# Fitting a nanobody to a MobA-like domain

How can a binder cover exposed aromatic rings while also satisfying the charged side chains around them? Oily groups favor burial, but charges resist leaving water unless they find a partner. This mixed surface belongs to a MobA-like NTP transferase domain-containing protein from Bacteroidota. All structures and binding effects here are computed, not measured.

Target: MKNSETAIVILAAGSSSRLGSPKQLLHFKGKTLLQNVIDEALKVTENVIVVVGDENLEILKEIRNAEFIQNKKWETGMGSSVTEGLKFILKTFPHINQCIFSVCDQPFLTFDIFIKLIELKESSHKKIVACQYSETTGVPVLFDKKYFPELLSLYGNEGAKTLLKRFSDDVATVDFQKGSVDIDTADDYEKLEKYQI

Starting nanobody: QVQLVESGGGLVQAGGSLRLSCTASGRTISIFASAWFRQAPGKEREFLATVRWSRGTTYYMDSVKGRFTISRDKGKNTVYLQMDSLKPEDTAVYYCTAVDAEDPDPLYWGQGTQVTVSS

Co-folded model of the target and the binder:
Amino acid sequence: MKNSETAIVILAAGSSSRLGSPKQLLHFKGKTLLQNVIDEALKVTENVIVVVGDENLEILKEIRNAEFIQNKKWETGMGSSVTEGLKFILKTFPHINQCIFSVCDQPFLTFDIFIKLIELKESSHKKIVACQYSETTGVPVLFDKKYFPELLSLYGNEGAKTLLKRFSDDVATVDFQKGSVDIDTADDYEKLEKYQI
Amino acid sequence: QVQLVESGGGLVQAGGSLRLSCTASGRTISIFASAWFRQAPGKEREFLATVRWSRGTTYYMDSVKGRFTISRDKGKNTVYLQMDSLKPEDTAVYYCTAVDAEDPDPLYWGQGTQVTVSS
């Protein structure tokens, strides 16, 4: 049974300069990295939105079963993609009371992480739930509607991680050891490919 | 340009029913989602219900759940609000909205239709 009051925003507006091609379209387990995270998110909620950059229309052709928006400000930093994604969510789904932000470059992300975020928010009484991997806290991260004004105010290099520090007393964490595995370079992808051959 | 036109408002006794309609006209749009809001005198505009166009998925606020039903007719670009068991506190101007799937930046609003529920 899906959570109708939760939205998941997949942040897919980013440069692939170190890879030479769109990392969102790299394959893992028979699907693109982007489509893998879309499919896992759809197990949790129907309210899934993908934020893509303005400059790579190839990505749009490969999106299945999810809605997308193009962020024309993507070069100004991750904050603009968070803001534009949340604006669209709130306009389209006025009933949303919490939002998860995720990326597509964590190939081992599965829907159970999203469920753990939602469950821990309820049990901990905290209004922000982030993932812990090693000594880092980060995405996927859930924000209660209490923090939507702060998210809508993000500009420039300010990302959602700034809010984790600012509001640390209201943050709980879910352990996600494999979240530290991300795809950023050709070497990262080669290692991942050998894993699935 | 896109225009949303509501109809079906009027005066009804408490316990009665009304069906509101909202039709998109002008430039053809591919509606992604449509919603109903209302605004009573001296109060802020209140979200009531939404429907996703493609699958027909709906969501209702608790204040109207079980009494109001949102639906759509894709062929007519029309969204409906069936209102049953009306109460005097349902008296308001009712507005529809639509989001265009191909140009989602604007939120289109109708002009509003008055619903008055007498006790």

Numbering runs sequentially along each chain, without an antibody scheme. Mutations are always in the nanobody, and each step is compared with the baseline, the best design so far.

## Step 1: W53->F + T57->S + P104->T

In CDR2, W53 has no steady partner and T57 grazes target E46. In CDR3, P104 rests against target F88 and hydrogen-bonds through its backbone to target K91. Does this variant hold the target more tightly?

Result: Seemingly yes, by prediction, and it becomes the baseline. The contacts at all three positions stay the same, so they do not explain the gain.

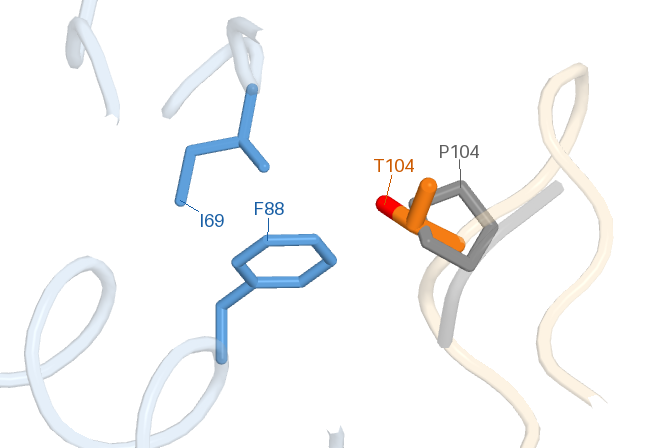
P104->T near target I69 and F88, with the old side chain gray, the new one orange and target residues blue. Only one of the repeated predictions is pictured each time, with dashes for its possible hydrogen bonds; the text goes by what most predictions agree on, which may be fewer bonds.

## Step 2: A33->N + Y59->A

A33 in CDR1 brushes target T92. Y59 in CDR2 lies against target S4, E5 and H95, hydrogen-bonding to E5. Should this variant bind worse than the baseline?

Result: Yes, far worse in the model, and it is dropped. No reliable binding arrangement emerges. Losing tyrosine's ring and hydroxyl, or crowding position 33, could be responsible.

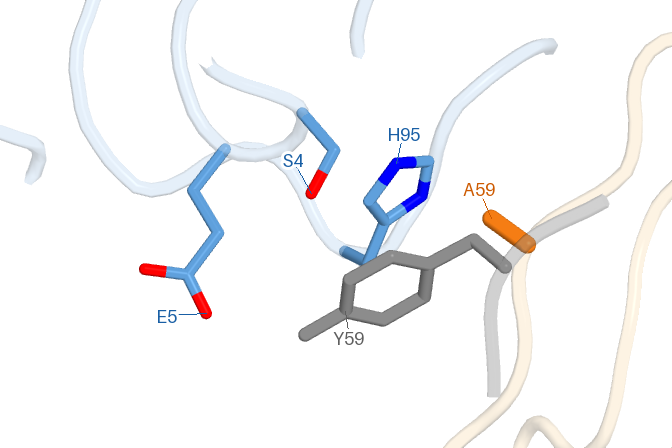
Y59->A near target S4, E5 and H95.

## Step 3: S54->T + E102->V

S54 in CDR2 only skims target E67, and E102 in CDR3 has no lasting contact. Should we expect these mutations to improve the binder?

Result: Yes, improvement is expected, and both join the baseline. T54 hydrogen-bonds to E67, while V102 remains unengaged. Threonine's methyl may orient its hydroxyl, though removing a negative charge could also help.

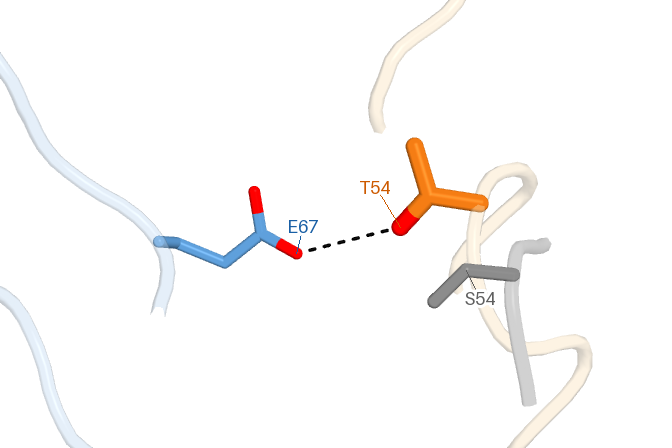
S54->T beside target E67.

## Step 4: F32->L + L107->F

F32 in CDR1 touches target E67, F88, T92 and F93. L107 in CDR3 leans on target K91. Is binding tighter or looser?

Result: Looser, the prediction says, so the baseline stays. L32 keeps E67 and F88, and F107 still meets K91. The binder's A33 and T50 engage T92, but its R52 and Y59 lose hydrogen bonds. Either mutation could be at fault.

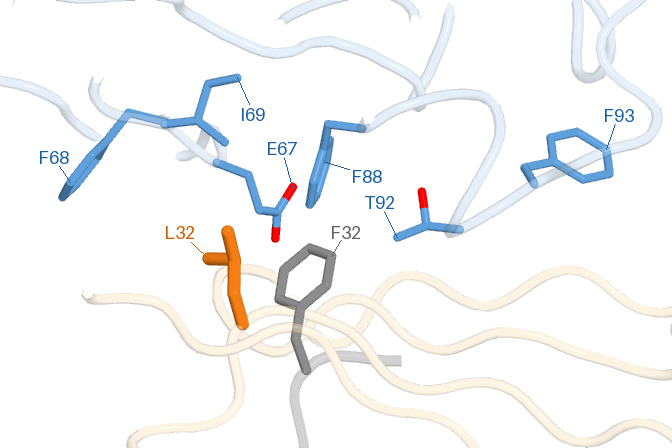
F32->L among target E67, F68, I69, F88, T92 and F93.

## Step 5: T50->H + L107->Y

T50 in CDR2 lightly touches target T92 and H95, while L107 contacts target K91. Do these mutations raise binding?

Result: They don't; predicted binding falls sharply, and they are discarded. Yet H50 meets target F93, Y107 hydrogen-bonds to K91's backbone, and the binder's R52 forms a salt bridge with target E67. The larger rings may fit poorly despite these additions.

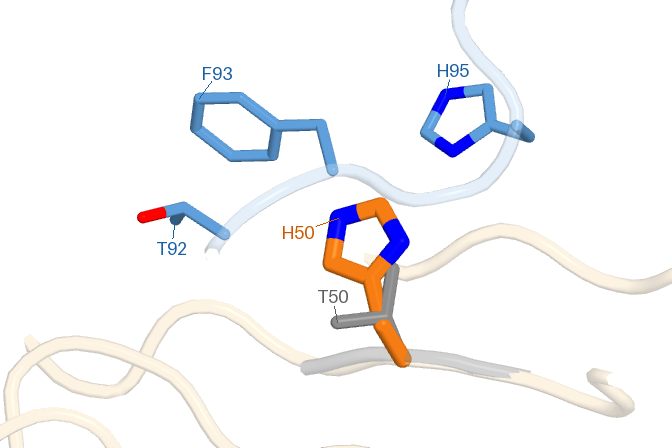
T50->H near target T92, F93 and H95.

## Step 6: R52->H + T104->R + D105->H

R52 in CDR2 touches target F93 and hydrogen-bonds to target N47 and the E46 backbone. T104 meets target F88, and D105 sits near the like-charged target E84. Both bond to target K91 through their backbones. Does the grip tighten?

Result: Seemingly not; the modelled grip loosens, and the baseline stands. R104 pairs with target E67 and bonds to the F68 backbone, and H105 reaches target I69. H52 keeps only F93, a loss that may outweigh those gains.

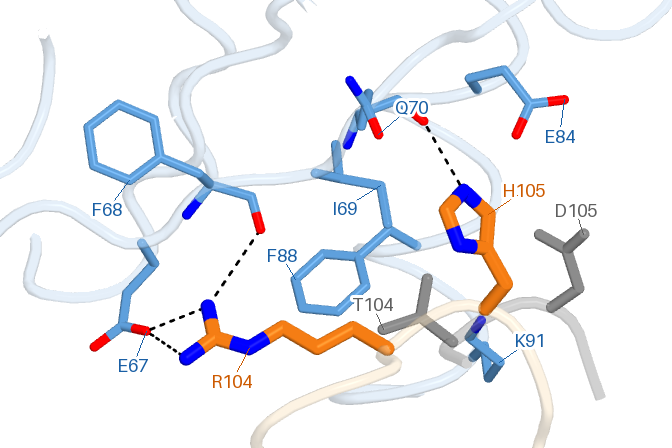
T104->R + D105->H near target E67, F68, I69, Q70, E84, F88 and K91.

## Step 7: T104->S

T104 lies against target F88, its backbone bonded to target K91. Should serine, one methyl smaller, bind worse?

Result: Yes, it is predicted to be worse, so threonine stays. S104 keeps both contacts, leaving the decline without a clear explanation.

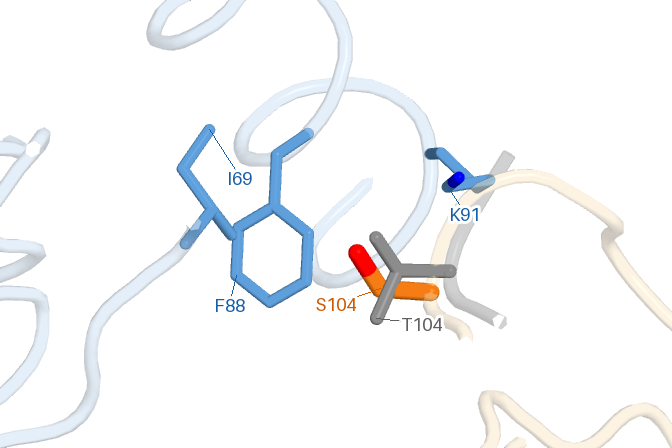
T104->S near target I69, F88 and K91.

## Step 8: R52->L + D105->Q + L107->Y

R52 engages target E46, N47 and F93. D105, close to target E84, contacts target K91, as does L107. Should we expect an improvement?

Result: No, expect a steep decline; none is kept. The model cannot place this variant with confidence. Leucine cannot supply arginine's side-chain hydrogen bonds, which may matter, but the three effects cannot be separated.

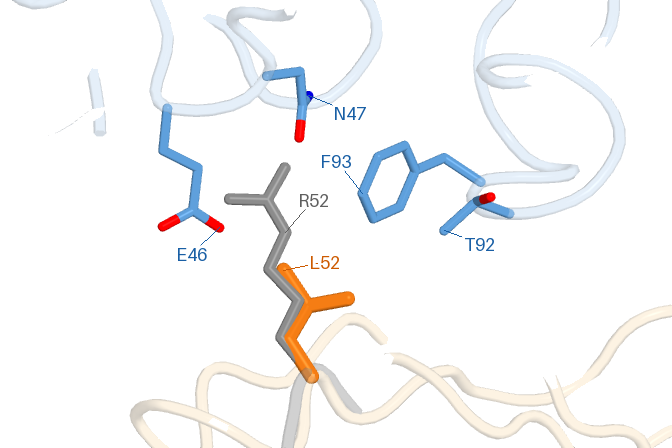
R52->L, laid onto the earlier design's pose, near target E46, N47, T92 and F93.

## Step 9: R52->V

Here R52 changes alone, from its place against target E46, N47 and F93. Does valine bind more tightly or more loosely?

Result: More loosely, as computed, and arginine remains. V52 touches only F93, and the binder's Y59 loses its bond to target E5. Together with the histidine and leucine variants, this suggests that position 52 benefits from a long hydrogen-bond donor.

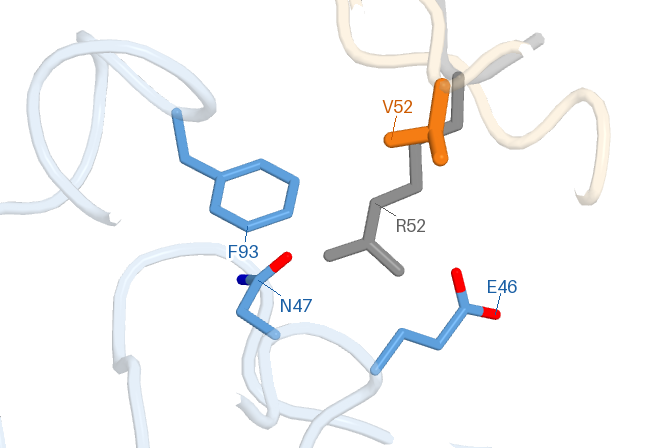
R52->V near target E46, N47 and F93.

## Step 10: F32->I

The F32 ring spans target E67, F88, T92 and F93. Does isoleucine raise binding?

Result: It does, by a large predicted margin, and enters the baseline. I32 keeps just E67 and F88, and the binder's R52 lets go of target E46 and N47. However, the binder's A33 now nestles against T92, its T50 bonds to T92's backbone, and its framework F47 reaches F93.

A smaller side chain may let these neighbors settle closer. Leucine brings similar shifts in step 4 but fares worse, so either isoleucine's branching matters or L107->F masks a benefit there.

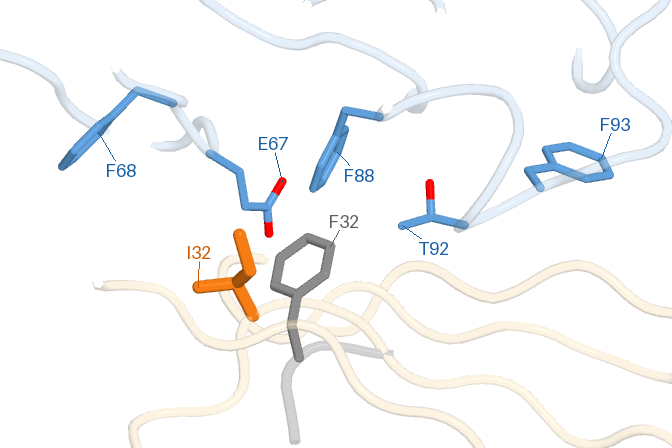
F32->I among target E67, F68, F88, T92 and F93.

## Step 11: T104->S

In the current baseline, T104 rests against target I69 and still bonds to target K91. Does serine tighten the hold in this setting?

Result: Seemingly not; the predicted grip stays similar, and threonine is retained. S104 preserves both contacts. The contrast with step 7 suggests that the methyl's value depends on its surroundings.

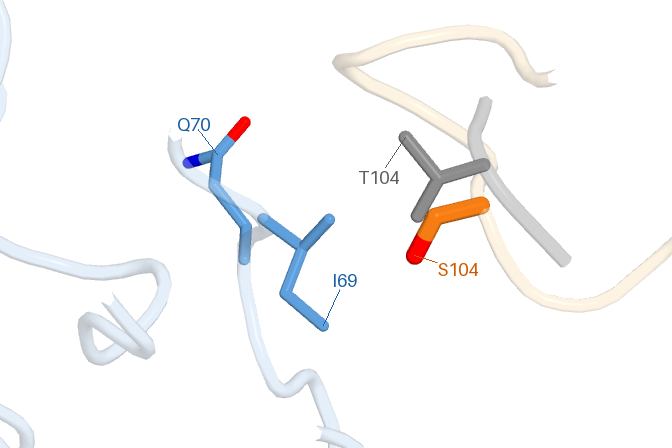
T104->S near target I69 and Q70.

## Step 12: T104->R + D105->E

T104 touches target I69, D105 lies near target E84, and both backbones bond to target K91. Should this pair bind worse than the baseline?

Result: Yes, far worse by prediction, and it is set aside. R104 forms a salt bridge with target E67, while E105 remains near E84's like charge. The binder's I32, A33 and F47 lose contacts, so arginine may be disturbing the central fit, though glutamate could share the blame.

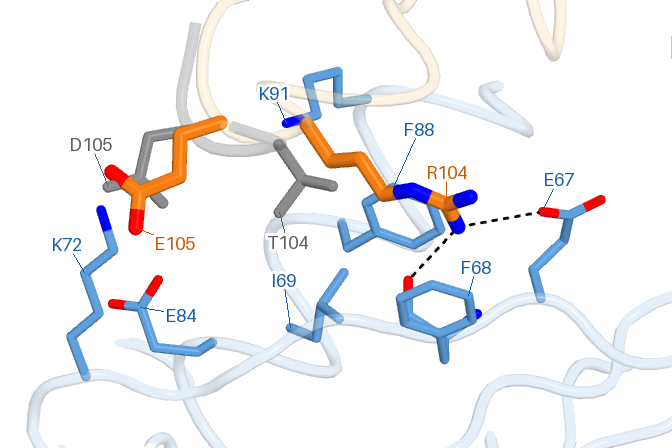
T104->R + D105->E near target E67, F68, I69, K72, E84, F88 and K91.

## Step 13: R55->S + V99->Y

R55 in CDR2 lies along target L42 and N65 and forms a salt bridge with target E46. V99 in CDR3 touches target F88 and K91. Should the binder improve?

Result: No, a large decline is expected, and the baseline holds. S55 offers only a backbone bond to target E67. Y99 adds target T92, but the binder's F37 and F47 lose target P94 and F93, respectively. The missing charge pair and the added bulk are both plausible causes.

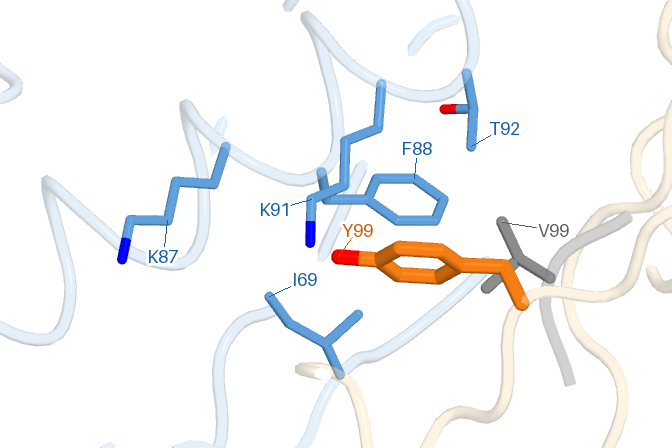
V99->Y near target I69, K87, F88, K91 and T92.

## Step 14: F53->I + R55->Y

F53 grazes target E67, while R55 contacts target L42, N65 and E46. Is binding tighter or looser?

Result: Much looser in the model, so neither is kept. I53 has no steady partner. Y55 touches target N65 and A66 and bonds to N65's backbone, but cannot replace the salt bridge. That loss, shared with step 13, points toward R55 without isolating it.

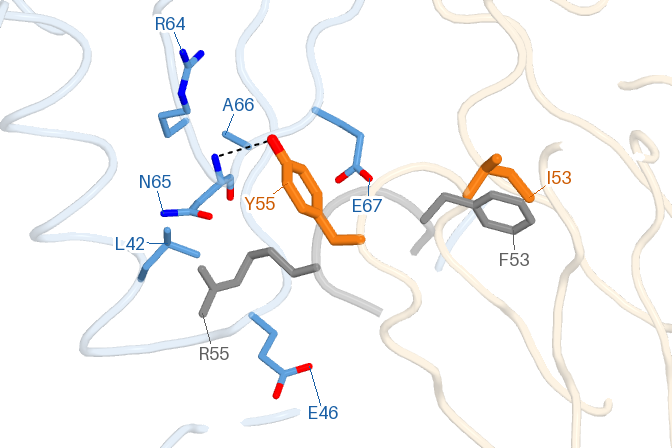
F53->I + R55->Y near target L42, E46, R64, N65, A66 and E67.

## Step 15: A33->G

The methyl of A33 sits against target T92. Does removing it raise binding?

Result: It doesn't; computed binding drops greatly, and alanine stays. G33 makes no steady contact, and the binder's F37 and F47 lose contacts along target F93, P94 and H95. The methyl probably fills a small space and steadies the loop.

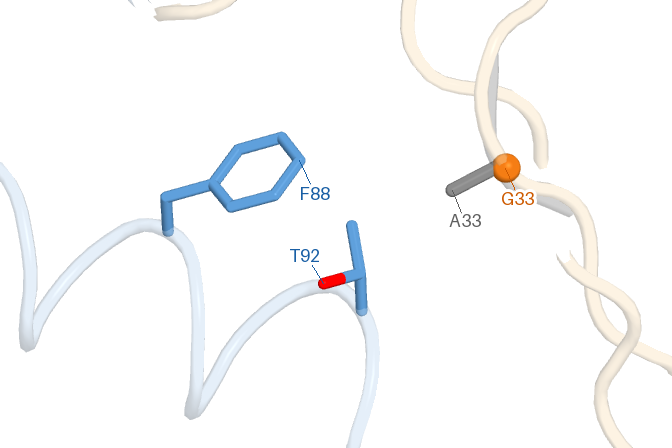
A33->G near target F88 and T92.

## What this target wants

The best design comes from step 10 and carries F32->I + W53->F + S54->T + T57->S + E102->V + P104->T. It is predicted to bind far better than the start.

Final nanobody: QVQLVESGGGLVQAGGSLRLSCTASGRTISIIASAWFRQAPGKEREFLATVRFTRGSTYYMDSVKGRFTISRDKGKNTVYLQMDSLKPEDTAVYYCTAVDAVDTDPLYWGQGTQVTVSS

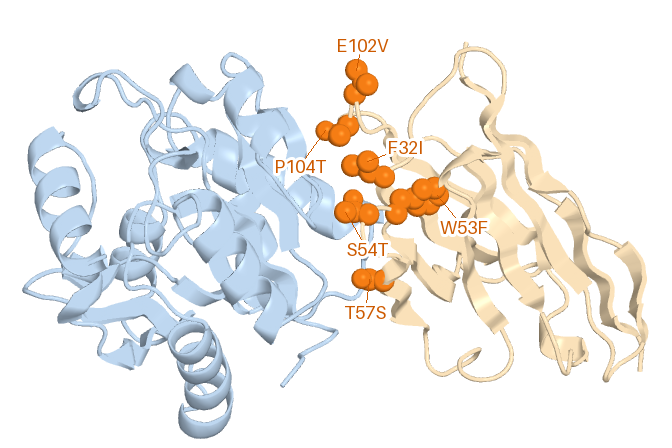
The final complex, with the target pale blue, the binder pale orange and side chains that differ from the start as orange spheres.

The predictions favor compact nonpolar side chains at the center: the binder's I32 and V99 against target F88, and its A33 against target T92. Framework aromatics F37 and F47 cover the target's F93 to H95 loop, with the binder's Y59 alongside, bonding to target E5.

Around that center, they favor polar partners for the target's acids. The binder's R52 and T54 engage target E67, and its R55 and S57 engage target E46. In CDR3, D103 pairs with target K72, while T104 and D105 hold target K91 through their backbones. Support is firmest for I32, A33 and R52, each tested alone.

The predictions disfavor glycine at binder position 33 and shorter replacements for either CDR2 arginine. They also disfavor rings at 50, 99 or 107 and arginine at 104, although these appear only alongside other mutations. Here, an extra hydrogen bond or salt bridge seems less valuable than preserving the overall fit.